# Mutating a minibinder against a Pseudomonadota cytoplasmic protein

The target was a cytoplasmic protein from Pseudomonadota.

Target sequence (possibly a single domain): MHVISRKPFSDAAKAYPNDAEAIDRTYRVLRSGDFDTPQALRQVFPSLDNFKYKDKWWVLDIGGNNLRLIAFIEFRDNRMYVKHITTHAEYDKLCKRYRKEGD

Starting minibinder sequence: NISKKELIKLAREVIDEFDRKEEKLETMSKEEIKITLAILSSKVSIVEQLFKNAGFNDDSDTSTIKTLIDIMSDLLNNLIKDNQ

The two are predicted to dock like this:
């Protein structure tokens, strides 16, 4: 999948060193695979779910429940645009913000 | 007059240019990086102005354009901060 970009992964690995291996593995798996459908991606990342507040936005877990990746995904074109790699606490803050914008 | 689909295509082309240029920054001089960022900044501004001027109705394609513009802005800001 064309993953735009590597920077959020490298930044997250520096911020969360205990999860660095899981973050790097997630990037490598996403980049090396072809995922034409949500079902295909969910086979590799079972935590994949819709991001409730924005159309075509998705969320998946990194390092079990430690971190969440939030991305805009164009499955037809095998493209992912990573918006956030966050803790659960920051994820809750982001959800509150996006709910207000979608209001 | 630009269509929503044409603007989506243009936004994707600009994002892909960011992705390619980011990979090459390690090989560029500081001056080449500044010029590259200025050109990319101008392209983001053009897409933003085209969107603002189009007055599109609020549908799925318009939401996609807004998202792609936000992605471009994030990419630009990160590259500028990293290369100051």
């Amino acid at each position: 999948m064309h993953v735009i970009s590597r920077k959020p992964f490298s930044d997250a690995a520096k911020a969360y060193p205990n999860d660095a291996e899981a973050i790097d593995r997630t990037y490598r798996v996403l980049r090396s695979g072809d995922f034409d459908t949500p079902q295909a991606l969910r086979q590799v990342f079972p935590s994949l779910d819709n991001f409730k507040y924005k159309d075509k936005w998705w969320v998946l877990d990194i390092g079990g429940n430690n971190l969440r990746l939030i991305a805009f995904i164009e499955f037809r074109d095998n493209r992912m645009y990573v918006k956030h790699i966050t803790t659960h606490a920051e994820y809750d803050k982001l959800c509150k913000r996006y709910r207000k914008e979608g209001d | 007059n630009i269509s929503k689909k044409e603007l989506i295509k243009l936004a994707r082309e600009v994002i892909d240019e960011f992705d390619r240029k980011e990979e090459k920054l390690e090989t560029m001089s500081k001056e080449e990086i500044k010029i590259t960022l200025a050109i990319l900044s101008s392209k983001v501004s053009i897409v933003e102005q085209l969107f603002k001027n189009a007055g599109f109705n609020d549908d799925s394609d318009t939401s996609t354009i807004k998202t792609l513009i936000d992605i471009m802005s994030d990419l630009l800001n990160n590259l500028i901060k990293d290369n100051q």

All structures and effects on binding described here came from computation, and none was measured experimentally.

## Step 1: I71W

I71, in binder helix 3, lay against the target's strand residues F72 and Y81 and was mutated to tryptophan. The variant ranked far lower than the starting design. W71 kept Y81 but exchanged F72 for target I4, while binder E22 gained a hydrogen bond to target S5. The bulky indole probably fitted this aromatic surface less well than isoleucine.

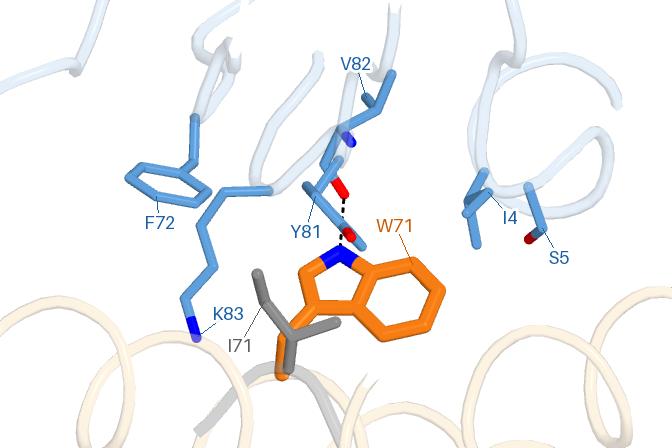
I71W near target I4, F72 and Y81, with the old side chain gray, the new one orange and target residues blue. Dashes in these pictures mark polar contacts in a single prediction; a bond that most other predictions lack is treated as absent in the text.

## Step 2: D16N and L75K

Binder D16, in helix 1, formed a salt bridge with target R79, and L75, in helix 3, rested on target I4. Together, D16N and L75K were predicted to impair binding greatly. N16 held R79 through a hydrogen bond, K75 only grazed target I4 and S5, and binder T64 lost target F72. Either the missing charge pair or the reduced hydrophobic packing could have been responsible.

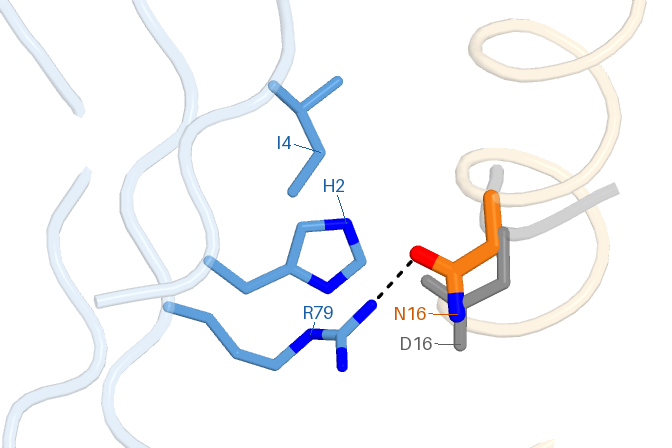
D16N with target H2, I4 and R79.

## Step 3: D19V and I71A

D19V replaced a helix 1 aspartate that hydrogen-bonded to target H2, and I71A shortened the side chain lying on target F72 and Y81. This design was expected to be a much weaker binder than the start. V19 merely brushed target V3 and I4, and A71 retained only Y81. Binder L68 picked up F72, apparently too little compensation for the lost hydrogen bond and nonpolar bulk.

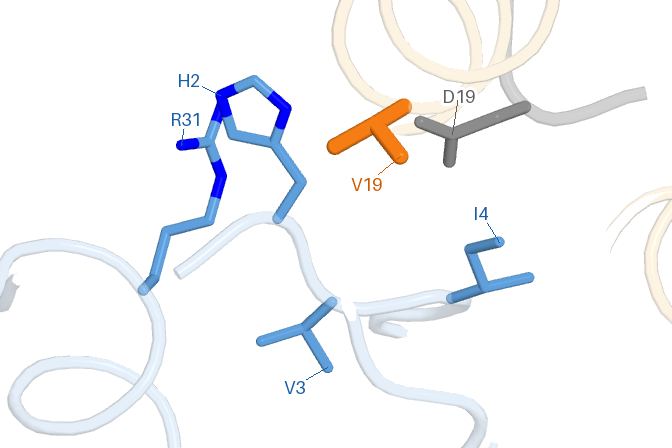
D19V beside target H2, V3 and I4.

## Step 4: R12M and D19Q

Binder R12, in helix 1, formed salt bridges with target E74 and D77 but sat near the positive target R79. It became methionine, while D19, the partner of target H2, became glutamine. The pair ranked lower than the start. M12 made only glancing contact with target D77 and Y81, whereas Q19 kept the H2 bond and added target I4. Binder I71 moved from target F72 to K83. The lost salt bridges or altered packing may have contributed, but neither mutation was isolated.

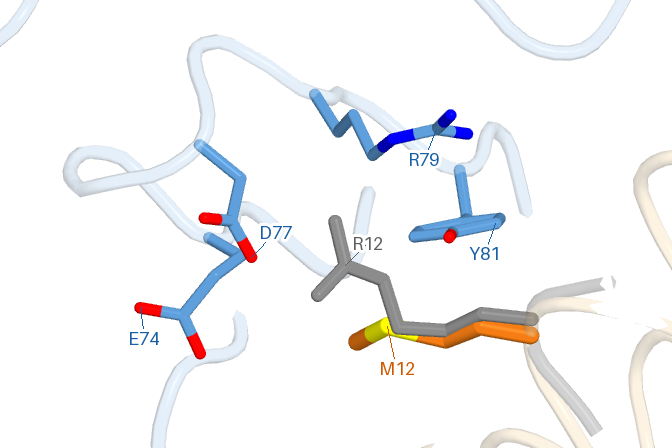
R12M among target E74, D77, R79 and Y81.

## Step 5: R12L

Leucine was substituted for binder R12, the partner of target E74 and D77. The design was predicted to bind far worse. L12 settled against target Y81 and binder D19 against target I4, but binder L68 lost Y81. Leucine may have disturbed neighboring packing while offering too little in place of the salt bridges.

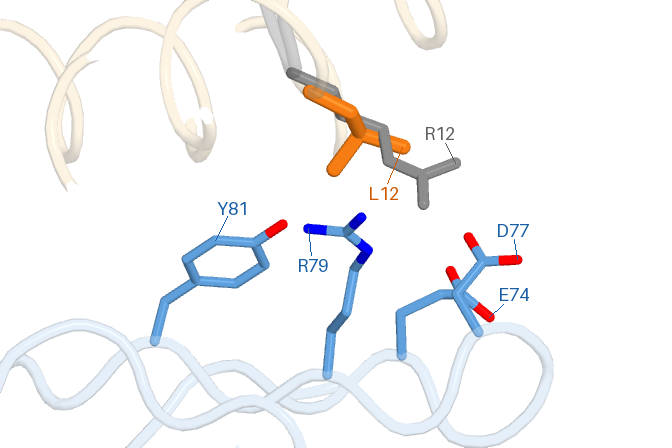
R12L with target E74, D77, R79 and Y81.

## Step 6: L75V

Binder L75, which contacted I4 on a target strand, was shortened to valine. This variant ranked far below the starting design. It could not be placed reliably on the target, so its contacts were unknown. Insufficient reach toward I4 was one possible cause.

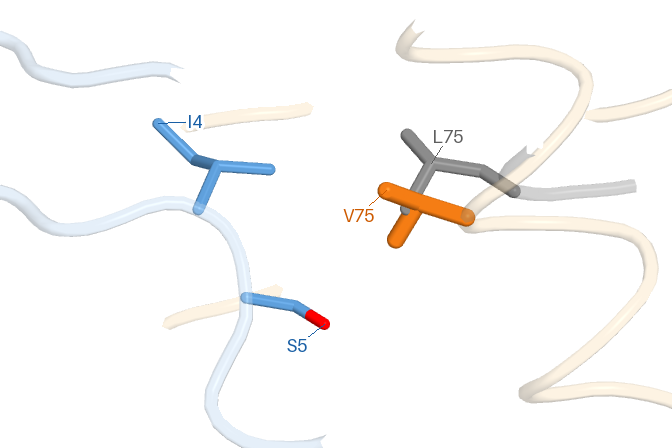
L75V near target I4 and S5.

## Step 7: D74S and N78Y

In binder helix 3, D74 paired with target K83 and N78 leaned on target K7. Mutating them to serine and tyrosine, respectively, was predicted to impair binding severely. S74 hydrogen-bonded to K83, and Y78 left K7 for a hydrogen bond to target D11. These neutral interactions seemed a poor exchange for the salt bridge and packing, although each mutation's share was unresolved.

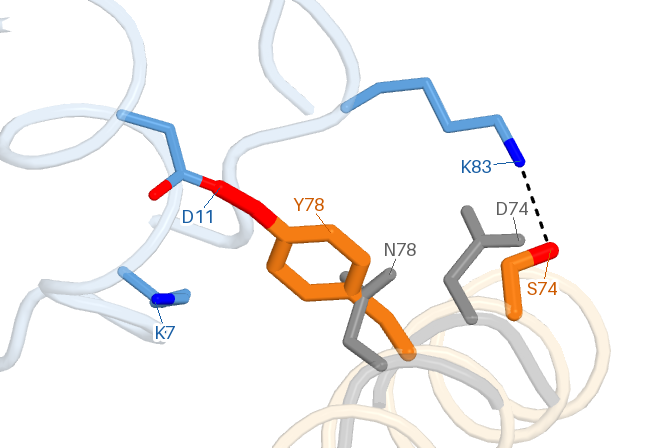
D74S and N78Y with target K7, D11 and K83.

## Step 8: T67V and I71M

T67V altered a helix 3 residue touching target W57 and F72, and I71M altered its neighbor on F72 and Y81. The result was expected to be a weaker binder than the start. V67 kept only F72, and M71 contacted target I4 and Y81. Reduced coverage of the aromatic W57 and F72 was a plausible explanation.

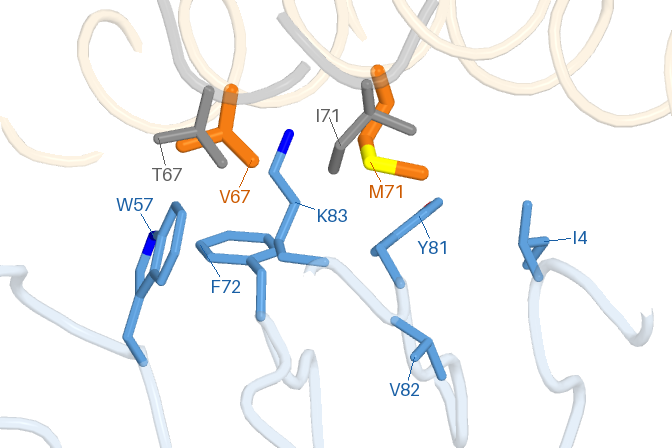
T67V and I71M against target I4, W57, F72 and Y81.

## Step 9: D16H and T64Y

Histidine replaced binder D16, the partner of target R79, and tyrosine replaced T64, a helix 3 residue resting on target F72. The design ranked far lower than the start. With no dependable model of the complex, contacts could not explain the result. Loss of the negative charge and crowding by the new tyrosine ring were both possibilities.

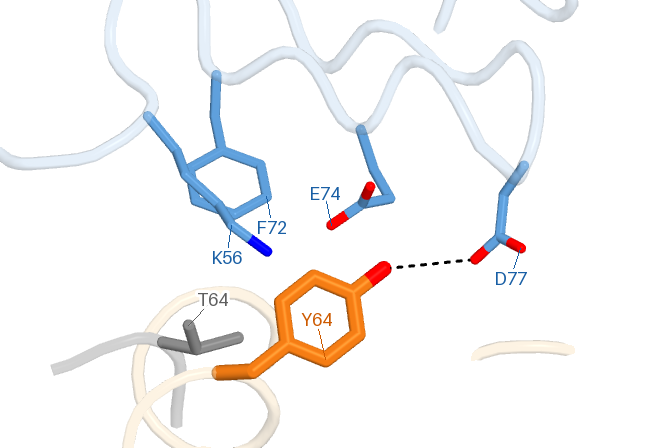
T64Y near target K56, F72, E74 and D77.

## Step 10: D16N and L75A

D16N neutralized the binder's partner for target R79, while L75A trimmed the side chain that met target I4. This combination was predicted to bind much worse, and its position on the target was uncertain. As in step 2, the outcome suggested that the charge at position 16, the leucine at 75, or both mattered.

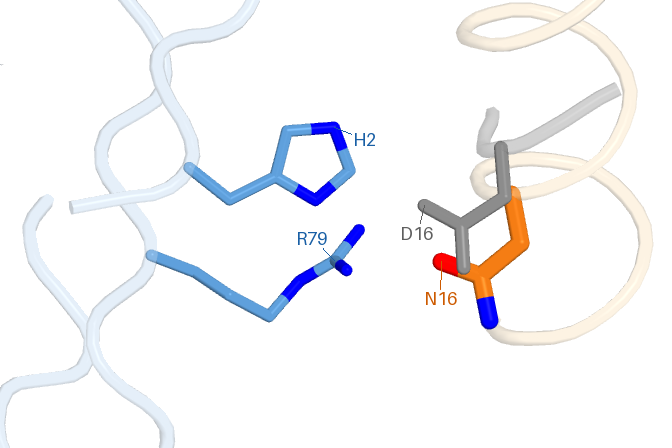
D16N with target H2 and R79, the variant superimposed on the earlier design's pose.

## Step 11: D16E and L68S

D16E lengthened the acidic side chain facing target R79, and L68S replaced a helix 3 leucine lying on target Y81. The variant ranked far below the start. E16 preserved the salt bridge and S68 still touched Y81, but binder R12 lost its bridge to target E74. New contacts, including a salt bridge from binder E23 to target R31, did not make up the difference. Serine may have covered the aromatic surface poorly, though an effect of E16 could not be excluded.

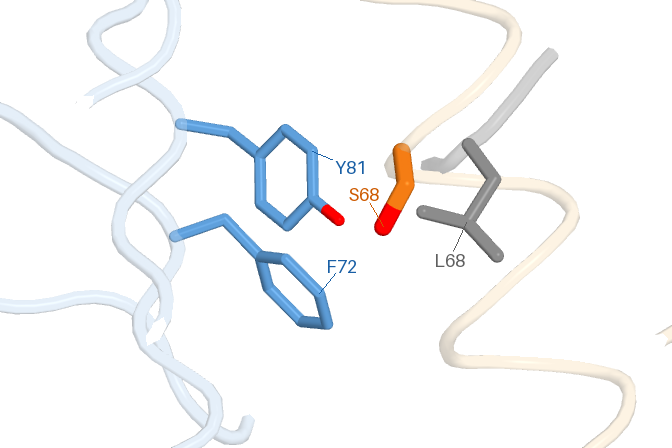
L68S beside target F72 and Y81.

## Step 12: R12V

Binder R12, which bridged to target E74 and D77 close to R79, was mutated to valine. The mutation was predicted to improve binding, and this design became the running best. V12 only skimmed target R79 and Y81, while binder I71 gained contact with target K83. A compact residue may have relieved repulsion from R79 without disturbing nearby packing. Charge removal alone was not a sufficient explanation, since leucine had also removed it.

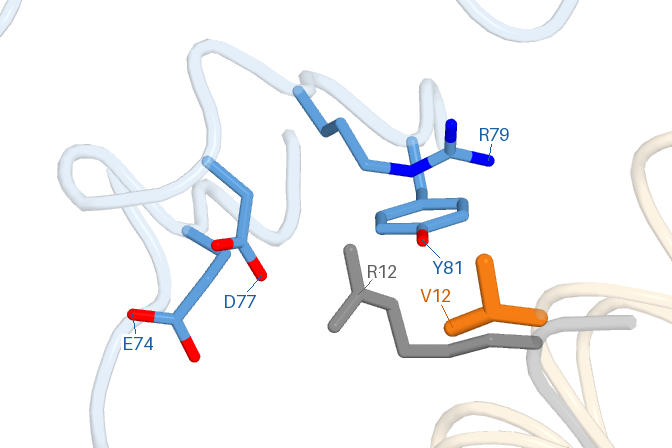
R12V among target E74, D77, R79 and Y81.

## Step 13: V12Y

Binder V12, in marginal contact with target R79 and Y81, was enlarged to tyrosine. The design was expected to be a far weaker binder than the running best. Y12 lay against both residues, but hydrogen bonds from binder D19 to target H2 and from binder S60 to target D55 disappeared, as did binder T64's contact with F72. Accommodating the ring apparently cost interactions elsewhere in this design.

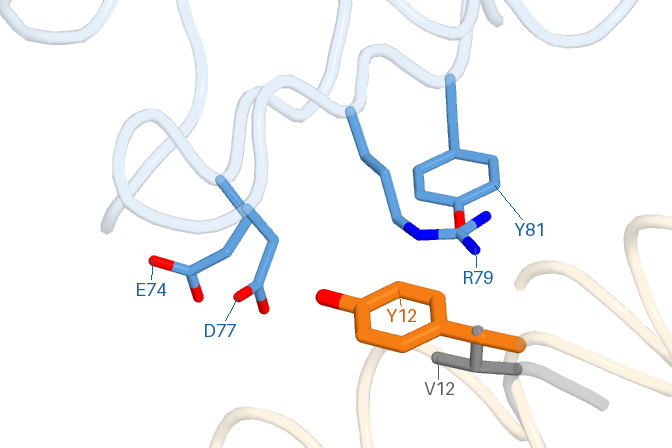
V12Y with target E74, D77, R79 and Y81.

## Step 14: L68W

Tryptophan replaced binder L68, which sat against target Y81. The variant ranked lower than the running best. W68 contacted target F72 and R79, and the binder shifted, separating its I15, S60 and T64 from target Y81, D55 and F72, respectively. The indole was probably too large for the original arrangement.

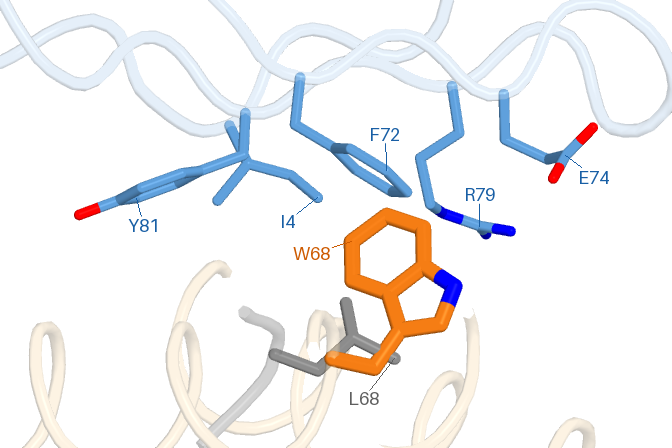
L68W near target F72, R79 and Y81.

## Step 15: L75V

Binder L75, still resting on target I4, was mutated to valine, this time alongside V12. The design was predicted to bind worse than the running best. V75 scarcely reached I4, although binder T67 gained a hydrogen bond to target W57. Together with step 6, this suggested that leucine's extra length was useful here.

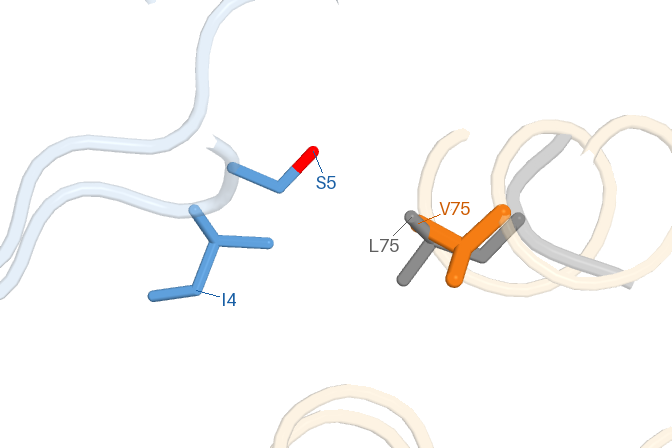
L75V with target I4 and S5.

## Step 16: V12Y and T67N

V12Y, at the binder position skimming target R79 and Y81, was combined with T67N, at the position touching target W57 and F72. The pair ranked higher than the running best, and both mutations were carried forward.

Y12 hydrogen-bonded to target D77 and lay against D77, R79 and Y81. N67 kept F72 and hydrogen-bonded to W57 and the backbone of target D55. Binder S60 switched from D55 to target K56, and binder D19 traded its H2 bond for packing on I4. Because V12Y alone had ranked far lower, T67N made the difference in the presence of tyrosine. Its amide, both a donor and an acceptor, probably anchored helix 3 to the target loop. T67N was not tested alone.

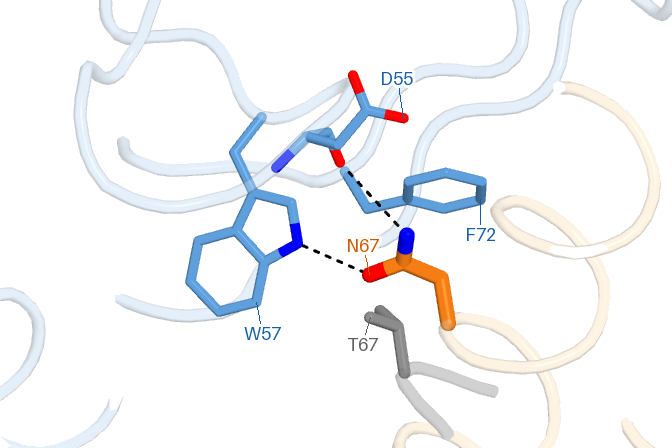
T67N beside target D55, W57 and F72.

## Step 17: T64W and N67F

Binder T64 now hydrogen-bonded to target K56 and E74, N67 did so to D55 and W57, and both touched F72. Introducing T64W and N67F was predicted to impair binding greatly. W64 contacted target F72, E74 and Y81, and F67 kept F72, but the hydrogen bonds at both positions vanished, along with those from binder S60 to K56. Aromatic bulk seemed unable to replace this polar network.

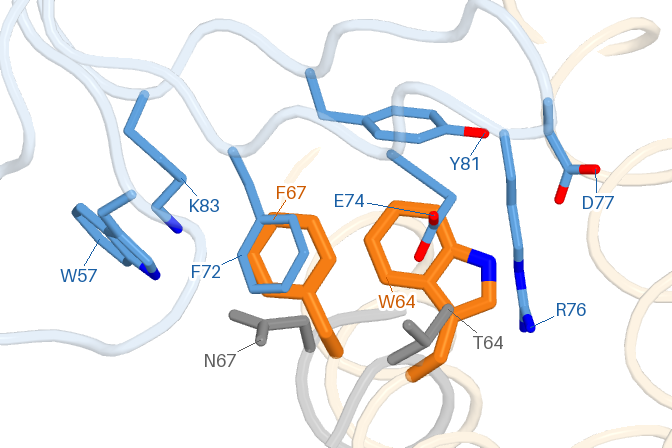
T64W and N67F with target W57, F72, E74 and Y81.

## Step 18: K21Y and S60D

K21Y changed a helix 1 residue without a persistent target contact, and S60D changed a helix 3 residue hydrogen-bonded to the target loop's K56. The design was expected to be a stronger binder and became the running best, with both mutations retained. D60 formed a salt bridge with K56 despite lying near the acidic target E74, while Y21 found no lasting partner. Binder E22 and L75 gained contacts with target S5 and I4, respectively. The new charge pair was a plausible contributor, but an indirect effect of Y21 remained possible.

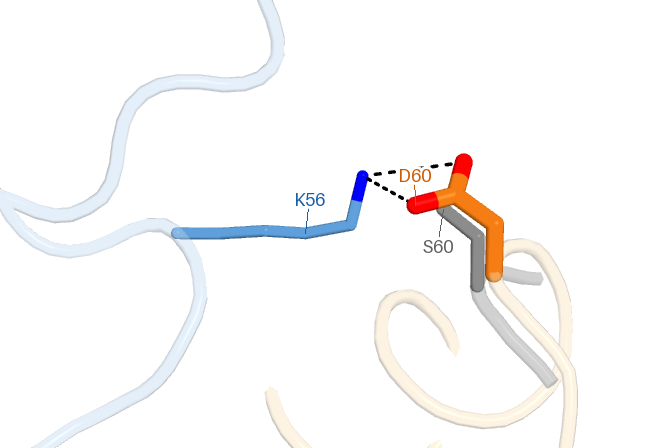
S60D with target K56.

## Step 19: Y12F and D61L

Binder Y12 hydrogen-bonded to target D77 and lay against D77 and R79, while D61, in helix 3, formed a salt bridge with target R76. With Y12F and D61L, the design ranked lower than the running best. F12 packed against target E74, D77 and R79 without the hydrogen bond, and L61 hardly contacted R76. Losing either polar interaction could have accounted for the decline.

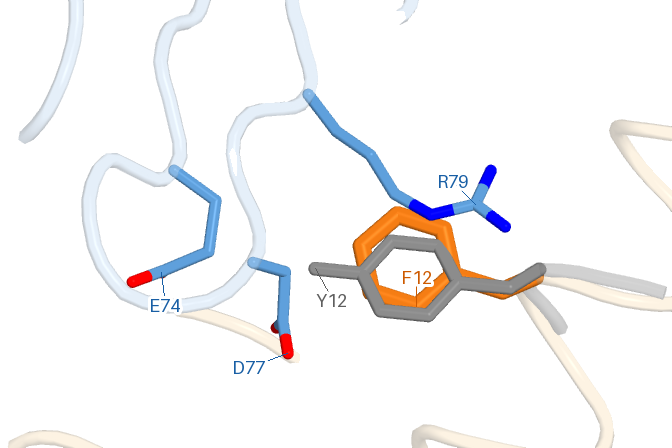
Y12F near target E74, D77 and R79.

## The final design

The best design overall came from step 18. It carried R12Y, K21Y, S60D and T67N relative to the start and was predicted to bind far better.

Final sequence: NISKKELIKLAYEVIDEFDRYEEKLETMSKEEIKITLAILSSKVSIVEQLFKNAGFNDDDDTSTIKNLIDIMSDLLNNLIKDNQ

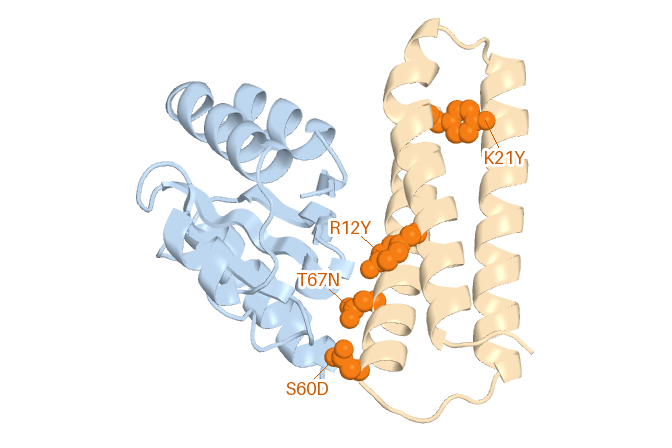
The whole final complex, with the target pale blue, the binder pale orange and side chains that differ from the start as orange spheres.

## What the predictions favored

The predictions favored a center of medium-sized aliphatic side chains over the target's strands. In the confidently modelled final complex, binder I15, L68, I71 and L75 covered target I4, F72 and Y81. Tryptophan at 68 or 71 and valine at 75 each ranked lower as single mutations, suggesting that a close size match mattered.

Around this center, the favored design set acidic residues against the target's basic ones: binder D16 with R79, D60 with K56, D61 with R76, D70 with K54, D74 with K83 and D82 with K7. Designs that removed the charge at 16, 61 or 74 ranked lower, although each carried another mutation. Small polar residues suited positions 64 and 67, where threonine and asparagine hydrogen-bonded to the target's D55–K56 loop and nearby strands. At position 12, the predictions favored compact valine, or tyrosine when accompanied by N67.

The changes to avoid, on this computed evidence, were oversized or shortened residues in the hydrophobic center, aromatic replacements for the polar pair at 64 and 67, loss of the paired aspartates, and, at position 12, either leucine or a tyrosine unsupported by N67.